# Reading an antibody interface on a Roadblock/LAMTOR2 domain, one replacement at a time

Target, Roadblock/LAMTOR2 domain-containing protein (Terrabacteria group): MELDEILSNLIENVDGAIGAAVGGLDGLLVEQFPADARVPLSSLVAENANLIRNTVNAYKTVLNLGAVGEMIVQSDKVMSYLRPITGDFFLTLVLEPKGNLGKARLMSNEAVRQLKGTLS

Starting binder, an antibody Fv with its heavy (HC) and light (LC) variable chains: VH: QVQLVQSGSELKKPGASVKVSCKASEYTFTKYAMNWVKQAPGQGFEWMGWIGDFMDQRTYAQGFTGRFVFSLDTSVSTAYLQISSLKAEDTATYYCANLGQYKPDYWGQGTTVTVSS VL: DVVMTQTPPSLPVNPGEPASISCRSSQSLVDQFGHNRLHWYLQKPGQSPQLLIYKASKRGSGVPDRFSGSGSGTDFTLKISWVEAEDVGVYFCSQNLDGRVTFGGGTKLEIK

Predicted structure:
């Protein structure tokens, strides 16, 4: 299954989802859906890569508090759900501020499983 | 199953206005914008632009920035195209459609607007 | 503005024969992720358009496998391996590379 199809299935199954992307920890945008997203997914991936690198290093290496499973950034206009993937990649899922986070978490479990298979 | 159901065809005089509706079922404007497309008799398609619910975004194609207004009523899942100061060249079938995504699956049935004296 | 040039404008065929339609764009339709942002539609007489092929080569839901798309970059082809009576209508390509949409001029397929 292609990366954009995995992301398409993710956002279709999550109420309030408006866009999704796969980014590298180097800040590179690997894939997004929709292709003409209404949110700035390229810029979000670049900024989120910095947040994820710093937080993962802090928890795992500096503080010895284990692997980071997810991160959530809530603004007045969007909720960003961030999920590390195997290797140097992460998932960004963007929702409306009142989007269904529980469903986002659940559907992202399957999306991450499929992304791992494809990105390997 | 997503369906786009448009209002009925209209016969208008030059200078009048028309408002075409497009009711979407099982579809949210948050995820996908609604596009409007014009097809003049015996002609191909012209994209007119799109409207979306998220942050009140909308875009008009060049040539459709004046007399053409897109709007939404999300409480009834309906998109609207309003054309004011109708001219003979506005005679066409107008479609609402889900375009611009990898899954552009859905078009309304079309609304024919005829402008004649 | 991406100009889409579609040929032929008219395509009379006998039932059971193959058909081929060409679409050319004024610039590459490959997006930053490597996807061809080219799609094919059929408008049957008296009906609204329906999707046949998306991303140049992927069949839409419920589309028979006698329809296939190929090509990349600027040159794209829709093929019908054998034409049936229900295939009559106008075929057109569309592009959406930069969020703005343009269409090919259309190809009217008719049974001889």
């Amino acid at each position: 299954m292609e990366l954009d199809e995995i992301l398409s299935n993710l956002i279709e199954n999550v109420d309030g989802a408006i866009g999704a992307a796969v980014g590298g920890l180097d800040g590179l945008l690997v894939e997004q859906f929709p292709a003409d997203a209404r949110v700035p997914l390229s810029s979000l991936v670049a900024e989120n890569a910095n947040l994820i690198r710093n937080t993962v290093n802090a928890y795992k290496t500096v503080l010895n508090l284990g692997a980071v499973g997810e991160m959530i950034v809530q603004s007045d206009k969007v909720m960003s759900y961030l999920r590390p993937i195997t290797g140097d990649f992460f998932l960004t899922l963007v929702l409306e501020p009142k989007g269904n986070l529980g469903k986002a978490r659940l559907m992202s479990n399957e999306a991450v499983r499929q992304l791992k298979g494809t990105l390997s | 199953q997503v369906q786009l159901v448009q209002s009925g065809s209209e016969l208008k005089k030059p200078g009048a206005s028309v408002k075409v509706s497009c009711k979407a079922s099982e579809y949210t404007f948050t995820k996908y914008a609604m596009n409007w497309v014009k097809q003049a008799p015996g002609q191909g398609f012209e994209w007119m632009g799109w409207i979306g619910d998220f942050m009140d975004q909308r875009t008009y194609a060049q040539g459709f920035t004046g007399r053409f207004v897109f709007s939404l009523d999300t409480s009834v899942s309906t998109a609207y195209l309003q054309i004011s100061s109708l001219k003979a060249e506005d005679t066409a079938t107008y479609y609402c459609a889900n375009l611009g995504q990898y899954k552009p699956d859905y078009w309304g049935q079309g609304t024919t607007v005829t402008v004649s004296s | 503005d991406v100009v889409m040039t579609q040929t032929p404008p008219s395509l009379p065929v006998n039932p059971g024969e193959p058909a081929s339609i060409s679409c050319r764009s004024s610039q590459s339709l490959v997006d930053q992720f490597g996807h061809n942002r080219l799609h094919w539609y059929l408008q049957k007489p008296g009906q609204s358009p329906q999707l046949l092929i998306y991303k140049a080569s992927k069949r839409g839901s419920g589309v028979p496998d006698r329809f296939s798309g190929s090509g990349s970059g600027t040159d794209f082809t829709l093929k019908i391996s054998w034409v049936e009576a229900e295939d009559v209508g106008v075929y057109f390509c569309s592009q959406n590379l930069d969020g703005r949409v343009t269409f090919g001029g259309g190809t009217k397929l008719e049974i001889k």

Everything here, structures and binding outcomes alike, is computed, not measured in a laboratory. Residues are counted straight along each chain, not by an antibody numbering scheme.

## The site

The target offers a strongly acidic surface: Glu2, Asp4, Glu5, Glu12, Glu31 and Glu96 all lie in it. Among them are greasier spots, such as Ile18, Leu29, Val30, Phe33 and Val39, along with the basic Arg38.

In the starting model, HC Lys31 hydrogen-bonds to the backbone of target Val14, and HC Tyr32 to Glu12. HC Phe54 rests against Ile18, Arg38, Val39 and Val78. On the light chain, Phe33 covers Leu29 to Gln32, His35 hydrogen-bonds to Asp4 and Glu31, and Lys55 and Lys58 form salt bridges with the acidic N-terminal end.

Each mutant below is compared with the current lead, the best design up to that point.

## HC Y102L with LC D98N

I'm planning to introduce HC Y102L in CDR-H3 and LC D98N in CDR-L3. What happens to binding?

Result: Predicted binding stays about the same, so the starting design remains the current lead. HC Tyr102 lies against target Phe33; Leu102 keeps that contact and adds Asp4, Glu5 and Ser8. LC residue 98 has no steady target contact in either form. Leucine probably preserves enough greasy surface to stand in for tyrosine here.

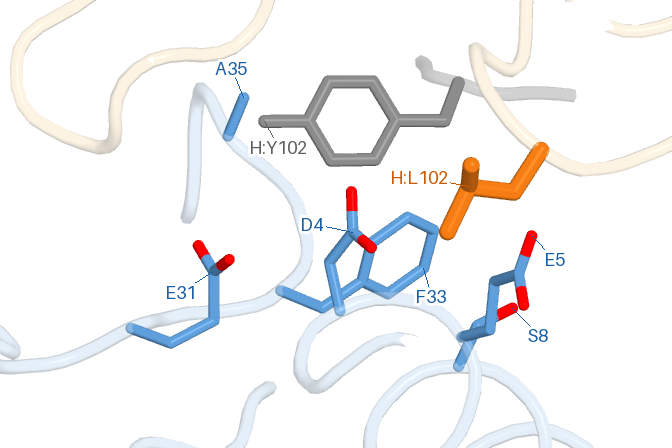
HC Y102L, with the old side chain in gray, the new one in orange and target residues including Asp4, Glu5, Ser8 and Phe33 in blue. Throughout, dashed lines are the polar contacts of just the one model drawn; only those that persist from model to model count as bonds in the text.

## HC K31I with LC K55F

Rank the mutant carrying HC K31I (CDR-H1) and LC K55F (CDR-L2) against the current lead: which binds the target more strongly?

Result: The current lead is predicted to bind far more strongly, and it stays. HC Lys31 hydrogen-bonds to the backbone of Val14, while LC Lys55 forms salt bridges with Glu2 and Asp4. Neither new side chain is placed reliably in the model. Both replacements remove a positive charge from an acidic site, a likely cost, but the pair cannot show which matters more.

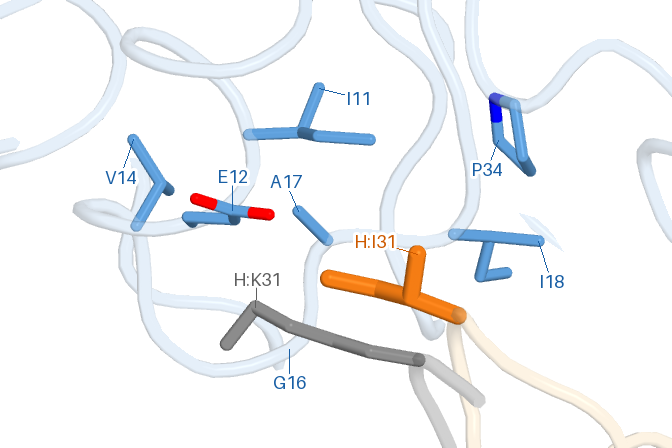
HC K31I beside target residues including Ile11, Glu12, Val14 and Ala17.

## LC R37L

Does LC R37L, in CDR-L1, represent an improvement in binding to the target?

Result: No, a large predicted regression; the current lead is unchanged. Arg37 has only a marginal contact with target Ala35, and Leu37 has none that lasts. HC Tyr102 even gains a hydrogen bond to Glu31. The contacts therefore do not explain the size of the loss, though removing a positive charge near an acidic surface may contribute.

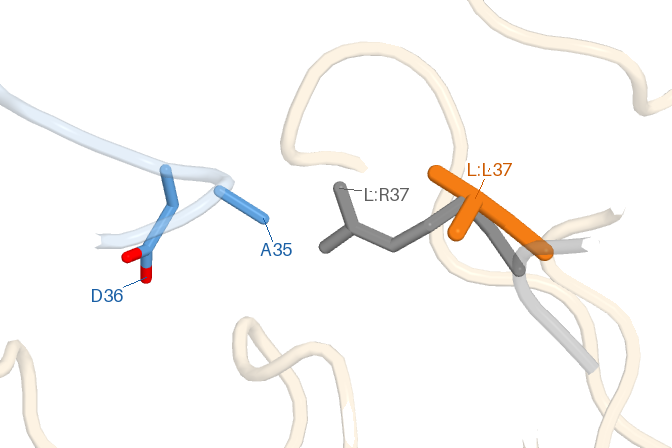
LC R37L beside target residues Ala35 and Asp36.

## HC Y32L

I'm planning to introduce HC Y32L in CDR-H1. What happens to binding?

Result: Binding is predicted to drop sharply, and the current lead stays. Tyr32 hydrogen-bonds to target Glu12. Leucine cannot make that bond, which is a plausible reason for the loss, although the model leaves the position of Leu32 uncertain.

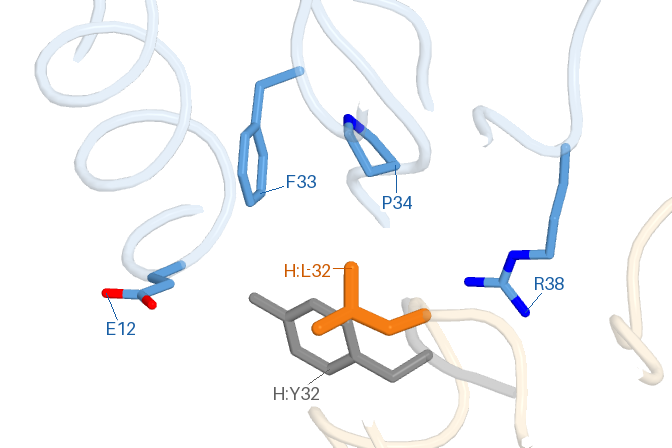
HC Y32L beside target residues Glu12, Phe33, Pro34 and Arg38.

## LC H35S

Rank LC H35S, in CDR-L1, against the current lead: which binds the target more strongly?

Result: The current lead, by a wide predicted margin; it is kept. His35 hydrogen-bonds to both Asp4 and Glu31. Serine is polar too, but much smaller, so it probably cannot reach both partners. Its modelled placement is too unsure to say more.

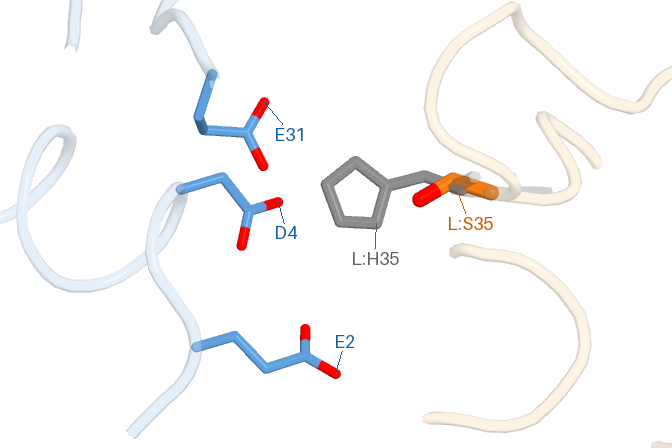
LC H35S, laid onto the earlier design's pose, beside target residues Glu2, Asp4 and Glu31.

## HC P104K

Does HC P104K, in CDR-H3, represent an improvement in binding to the target?

Result: Yes, a predicted improvement, and this mutant becomes the current lead. Neither Pro104 nor Lys104 has a steady contact with the target. The changes appear nearby: HC Tyr32 now touches Glu12, and HC Tyr102 touches Glu5 and Ser8. An extra positive charge facing an acidic surface may help from a distance, but no direct contact proves it.

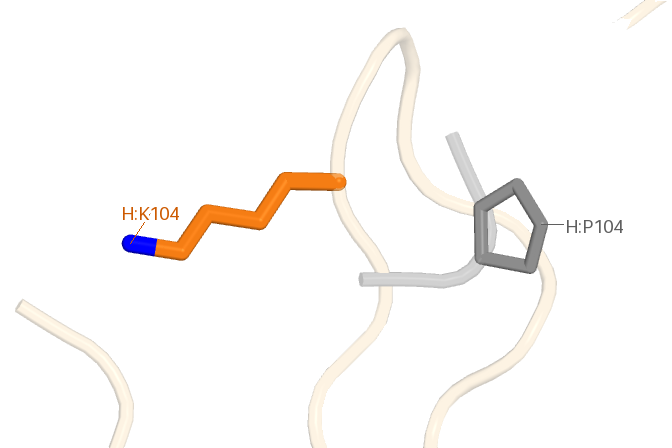
HC P104K, with the old binder laid onto the new pose; no target residue is close enough to be drawn.

## HC K31R

I'm planning to introduce HC K31R in CDR-H1. What happens to binding?

Result: Predicted binding falls by a large amount, so the P104K design stays in the lead. Lys31 now hydrogen-bonds through its side chain to the backbones of Ile11 and Val14, and through its own backbone to Arg38. Arg31 keeps Ile11 and reaches Ala17, but loses Val14 and the Arg38 bond. Contacts from HC Tyr32 to Glu12 and HC Phe54 to Ile18 also vanish. Since the charge is kept, the bulkier arginine probably fits this spot less well.

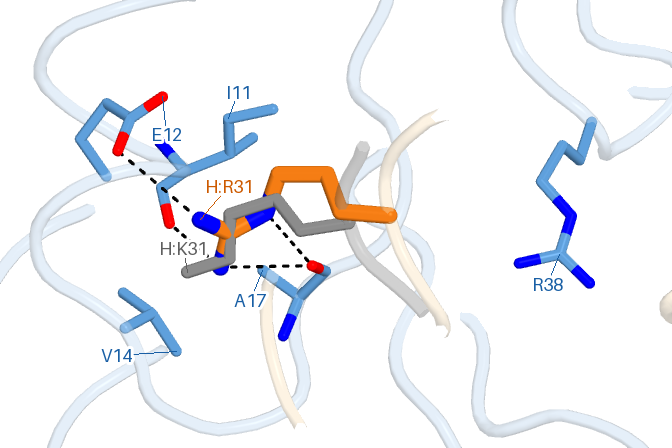
HC K31R beside target residues Ile11, Glu12, Val14, Ala17 and Arg38.

## HC F54Y with HC Y102N

Rank the mutant carrying HC F54Y (CDR-H2) and HC Y102N (CDR-H3) against the current lead: which binds the target more strongly?

Result: The current lead is predicted to be the stronger binder and is retained. Tyr54 keeps Arg38 and Val39 but loses Ile18 and Val78. Asn102 gains a hydrogen bond to Ser8 and still meets Phe33, yet gives up Asp4 and Glu5. HC Trp50 and Gln57 also lose their packing against Arg38. Both replacements add polarity where greasy contact is being made, a likely drawback, but their effects cannot be separated.

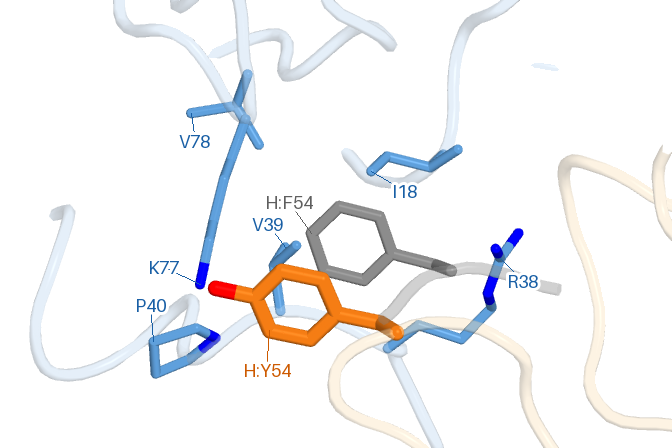
HC F54Y beside target residues including Ile18, Arg38, Val39 and Val78.

## HC K31M with LC K58A

Does the mutant with HC K31M (CDR-H1) and LC K58A (CDR-L2) represent an improvement in binding to the target?

Result: No, it is predicted to be much worse, and the current lead stands. Met31 keeps only the bond from its own backbone to Arg38, losing the side-chain bonds to Ile11 and Val14. Ala58 loses the salt bridge with Glu2. Two positive charges disappear from an acidic site, which probably hurts, though the share of each is unknown.

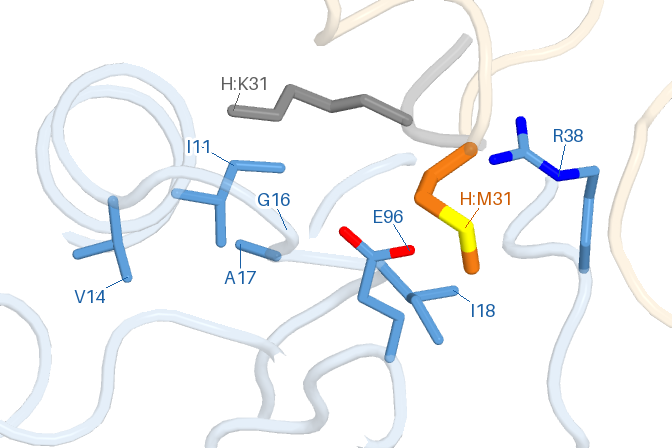
HC K31M beside target residues including Ile11, Val14, Ala17 and Arg38.

## LC F33V with LC G99I

I'm planning to introduce LC F33V in CDR-L1 and LC G99I in CDR-L3. What happens to binding?

Result: A steep predicted decrease; the current lead is unchanged. Phe33 spreads over target Leu29, Val30, Glu31 and Gln32, whereas Gly99 only grazes Asp36. Neither new side chain has a dependable modelled position. Valine is smaller and not aromatic, so it likely covers less of the strand, but added bulk at position 99 could also be at fault.

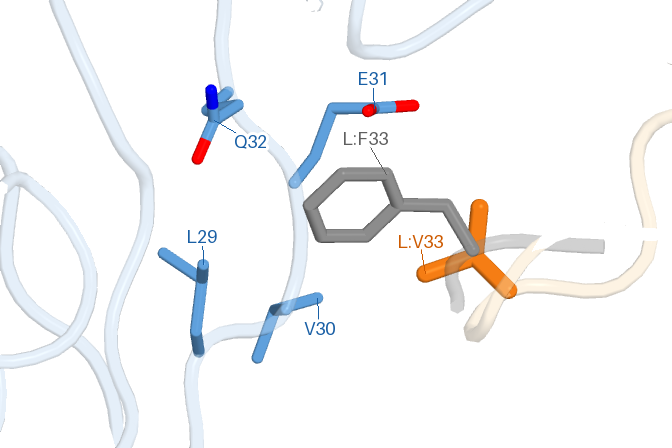
LC F33V, laid onto the earlier design's pose, beside target residues Leu29, Val30, Glu31 and Gln32.

## HC G52M with HC Y102L

Rank the mutant carrying HC G52M (CDR-H2) and HC Y102L (CDR-H3) against the current lead: which binds the target more strongly?

Result: The mutant is predicted to bind more strongly and becomes the current lead. Gly52 has no steady target contact, while Met52 lies against Arg38. Leu102 keeps Asp4, Glu5 and Phe33 but drops Ser8 and tyrosine's hydrogen bond to Asp4. Elsewhere, HC Lys103 loses a salt bridge with Glu5 as LC Tyr54 gains a hydrogen bond to it. The new methionine surface may help, but the pair shares the credit.

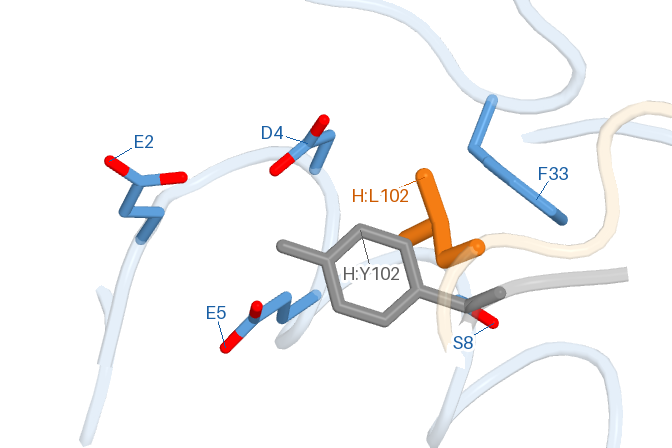
HC Y102L beside target residues Glu2, Asp4, Glu5, Ser8 and Phe33.

## HC K31M with LC N96Y

Does the mutant with HC K31M (CDR-H1) and LC N96Y (CDR-L3) represent an improvement in binding to the target?

Result: No, a predicted regression, and the current lead stays. In this lead, Lys31 hydrogen-bonds to the backbones of Ile11, Val14 and Ala17. Met31 retains only its contact with Ile11. LC residue 96 has no steady target contact before or after. Methionine's inability to form those side-chain hydrogen bonds is the likeliest reason, though N96Y is not tested apart.

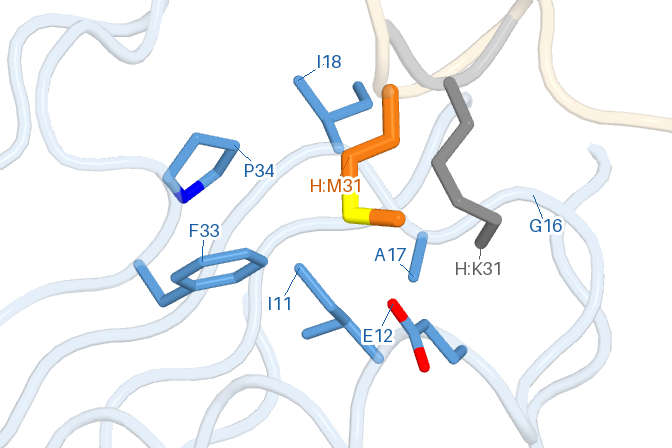
HC K31M beside target residues including Ile11, Glu12, Ala17 and Phe33.

## HC T28S with HC Q101M

I'm planning to introduce HC T28S in CDR-H1 and HC Q101M in CDR-H3. What happens to binding?

Result: Predicted binding increases, and this mutant becomes the current lead. Residue 28 has no steady target contact in either form. Gln101 lightly touches Ser8, Glu12 and Phe33; Met101 lightly touches only the last two. HC Asp53 also comes near Glu96, an unfavorable pairing of like charges. These contacts do not account for the gain.

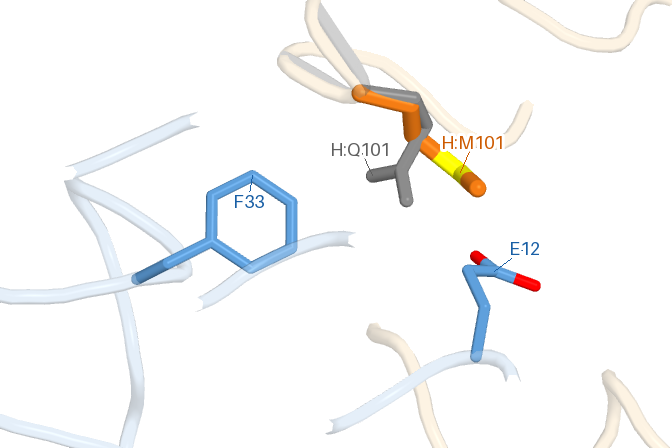
HC Q101M beside target residues Glu12 and Phe33.

## HC Y27R with LC K55H

Rank the mutant carrying HC Y27R (CDR-H1) and LC K55H (CDR-L2) against the current lead: which binds the target more strongly?

Result: The current lead is predicted to bind more strongly, and it is kept. Tyr27 lies against Asp15; Arg27 instead hydrogen-bonds to the backbone of Glu12. LC Lys55 has salt bridges with Glu2 and Asp4, while His55 makes only slight contact with Asp4. HC Lys31 also loses its bond to Ala17. The lost salt bridges are a probable cost, but the two replacements are not separated.

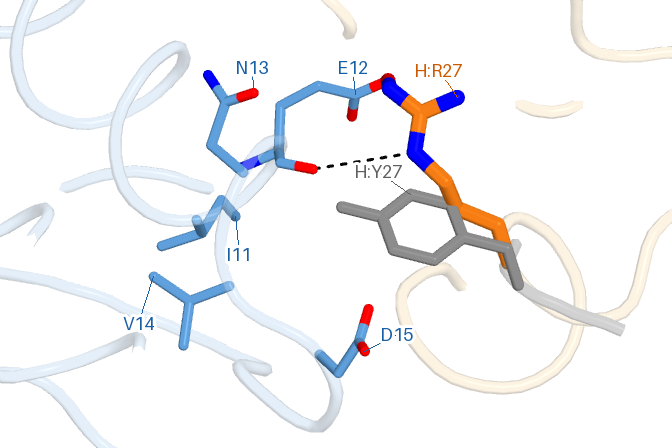
HC Y27R beside target residues Ile11, Glu12, Asn13, Val14 and Asp15.

## HC M101Q

Does HC M101Q, in CDR-H3, represent an improvement in binding to the target?

Result: No, a predicted regression; the current lead remains. This replacement restores glutamine while keeping Ser28, so it isolates position 101 and favors methionine there. Both side chains make similar light contacts with Glu12 and Phe33. The mutant does lose HC Thr30's hydrogen bond to Glu96 and HC Tyr27's contact with Asp15, but why this swap would cause that is unclear.

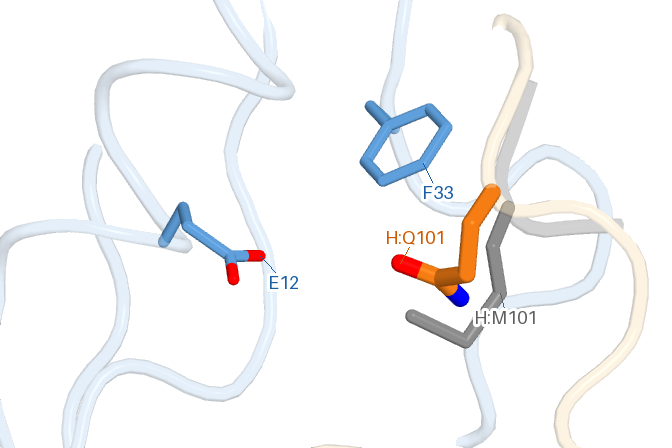
HC M101Q beside target residues Glu12 and Phe33.

## The final design

The best design overall carries HC T28S, G52M, Q101M, Y102L and P104K, and is predicted to bind far more strongly than the starting design.

Final binder: VH: QVQLVQSGSELKKPGASVKVSCKASEYSFTKYAMNWVKQAPGQGFEWMGWIMDFMDQRTYAQGFTGRFVFSLDTSVSTAYLQISSLKAEDTATYYCANLGMLKKDYWGQGTTVTVSS VL: DVVMTQTPPSLPVNPGEPASISCRSSQSLVDQFGHNRLHWYLQKPGQSPQLLIYKASKRGSGVPDRFSGSGSGTDFTLKISWVEAEDVGVYFCSQNLDGRVTFGGGTKLEIK

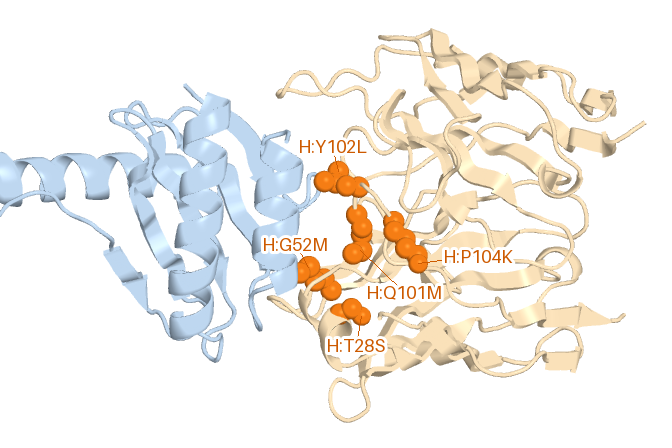
The whole final complex, with the target in pale blue, the binder in pale orange and the side chains that differ from the start as orange spheres.

## What this target wants from a binder

The predictions favor positive and hydrogen-bonding side chains against the target's acidic surface. HC position 31 wants lysine: arginine alone is much worse, and isoleucine and methionine lose in every pairing tried. Charge alone is therefore not enough. LC Lys55 and Lys58 suit Glu2 and Asp4, though their replacements are tested only alongside others. LC Arg37 also appears worth keeping, despite its slight contact.

HC Tyr32 and LC His35 are best left alone, since the single changes to leucine and serine cost a great deal. Broad, greasy side chains appear to suit HC position 54, over Ile18, Arg38, Val39 and Val78, and LC position 33, over Leu29 to Gln32. Phenylalanine serves at both, but the evidence comes from paired changes.

In CDR-H3, methionine is favored over glutamine at position 101, and lysine over proline at 104, although contacts explain neither. Leucine is acceptable at 102 and forms part of a better pair with Met52, whose own share is unproven. The things to avoid are stripping positive charge from the acidic site, shrinking the side chains that cover it, and assuming that a similar residue will fit equally well.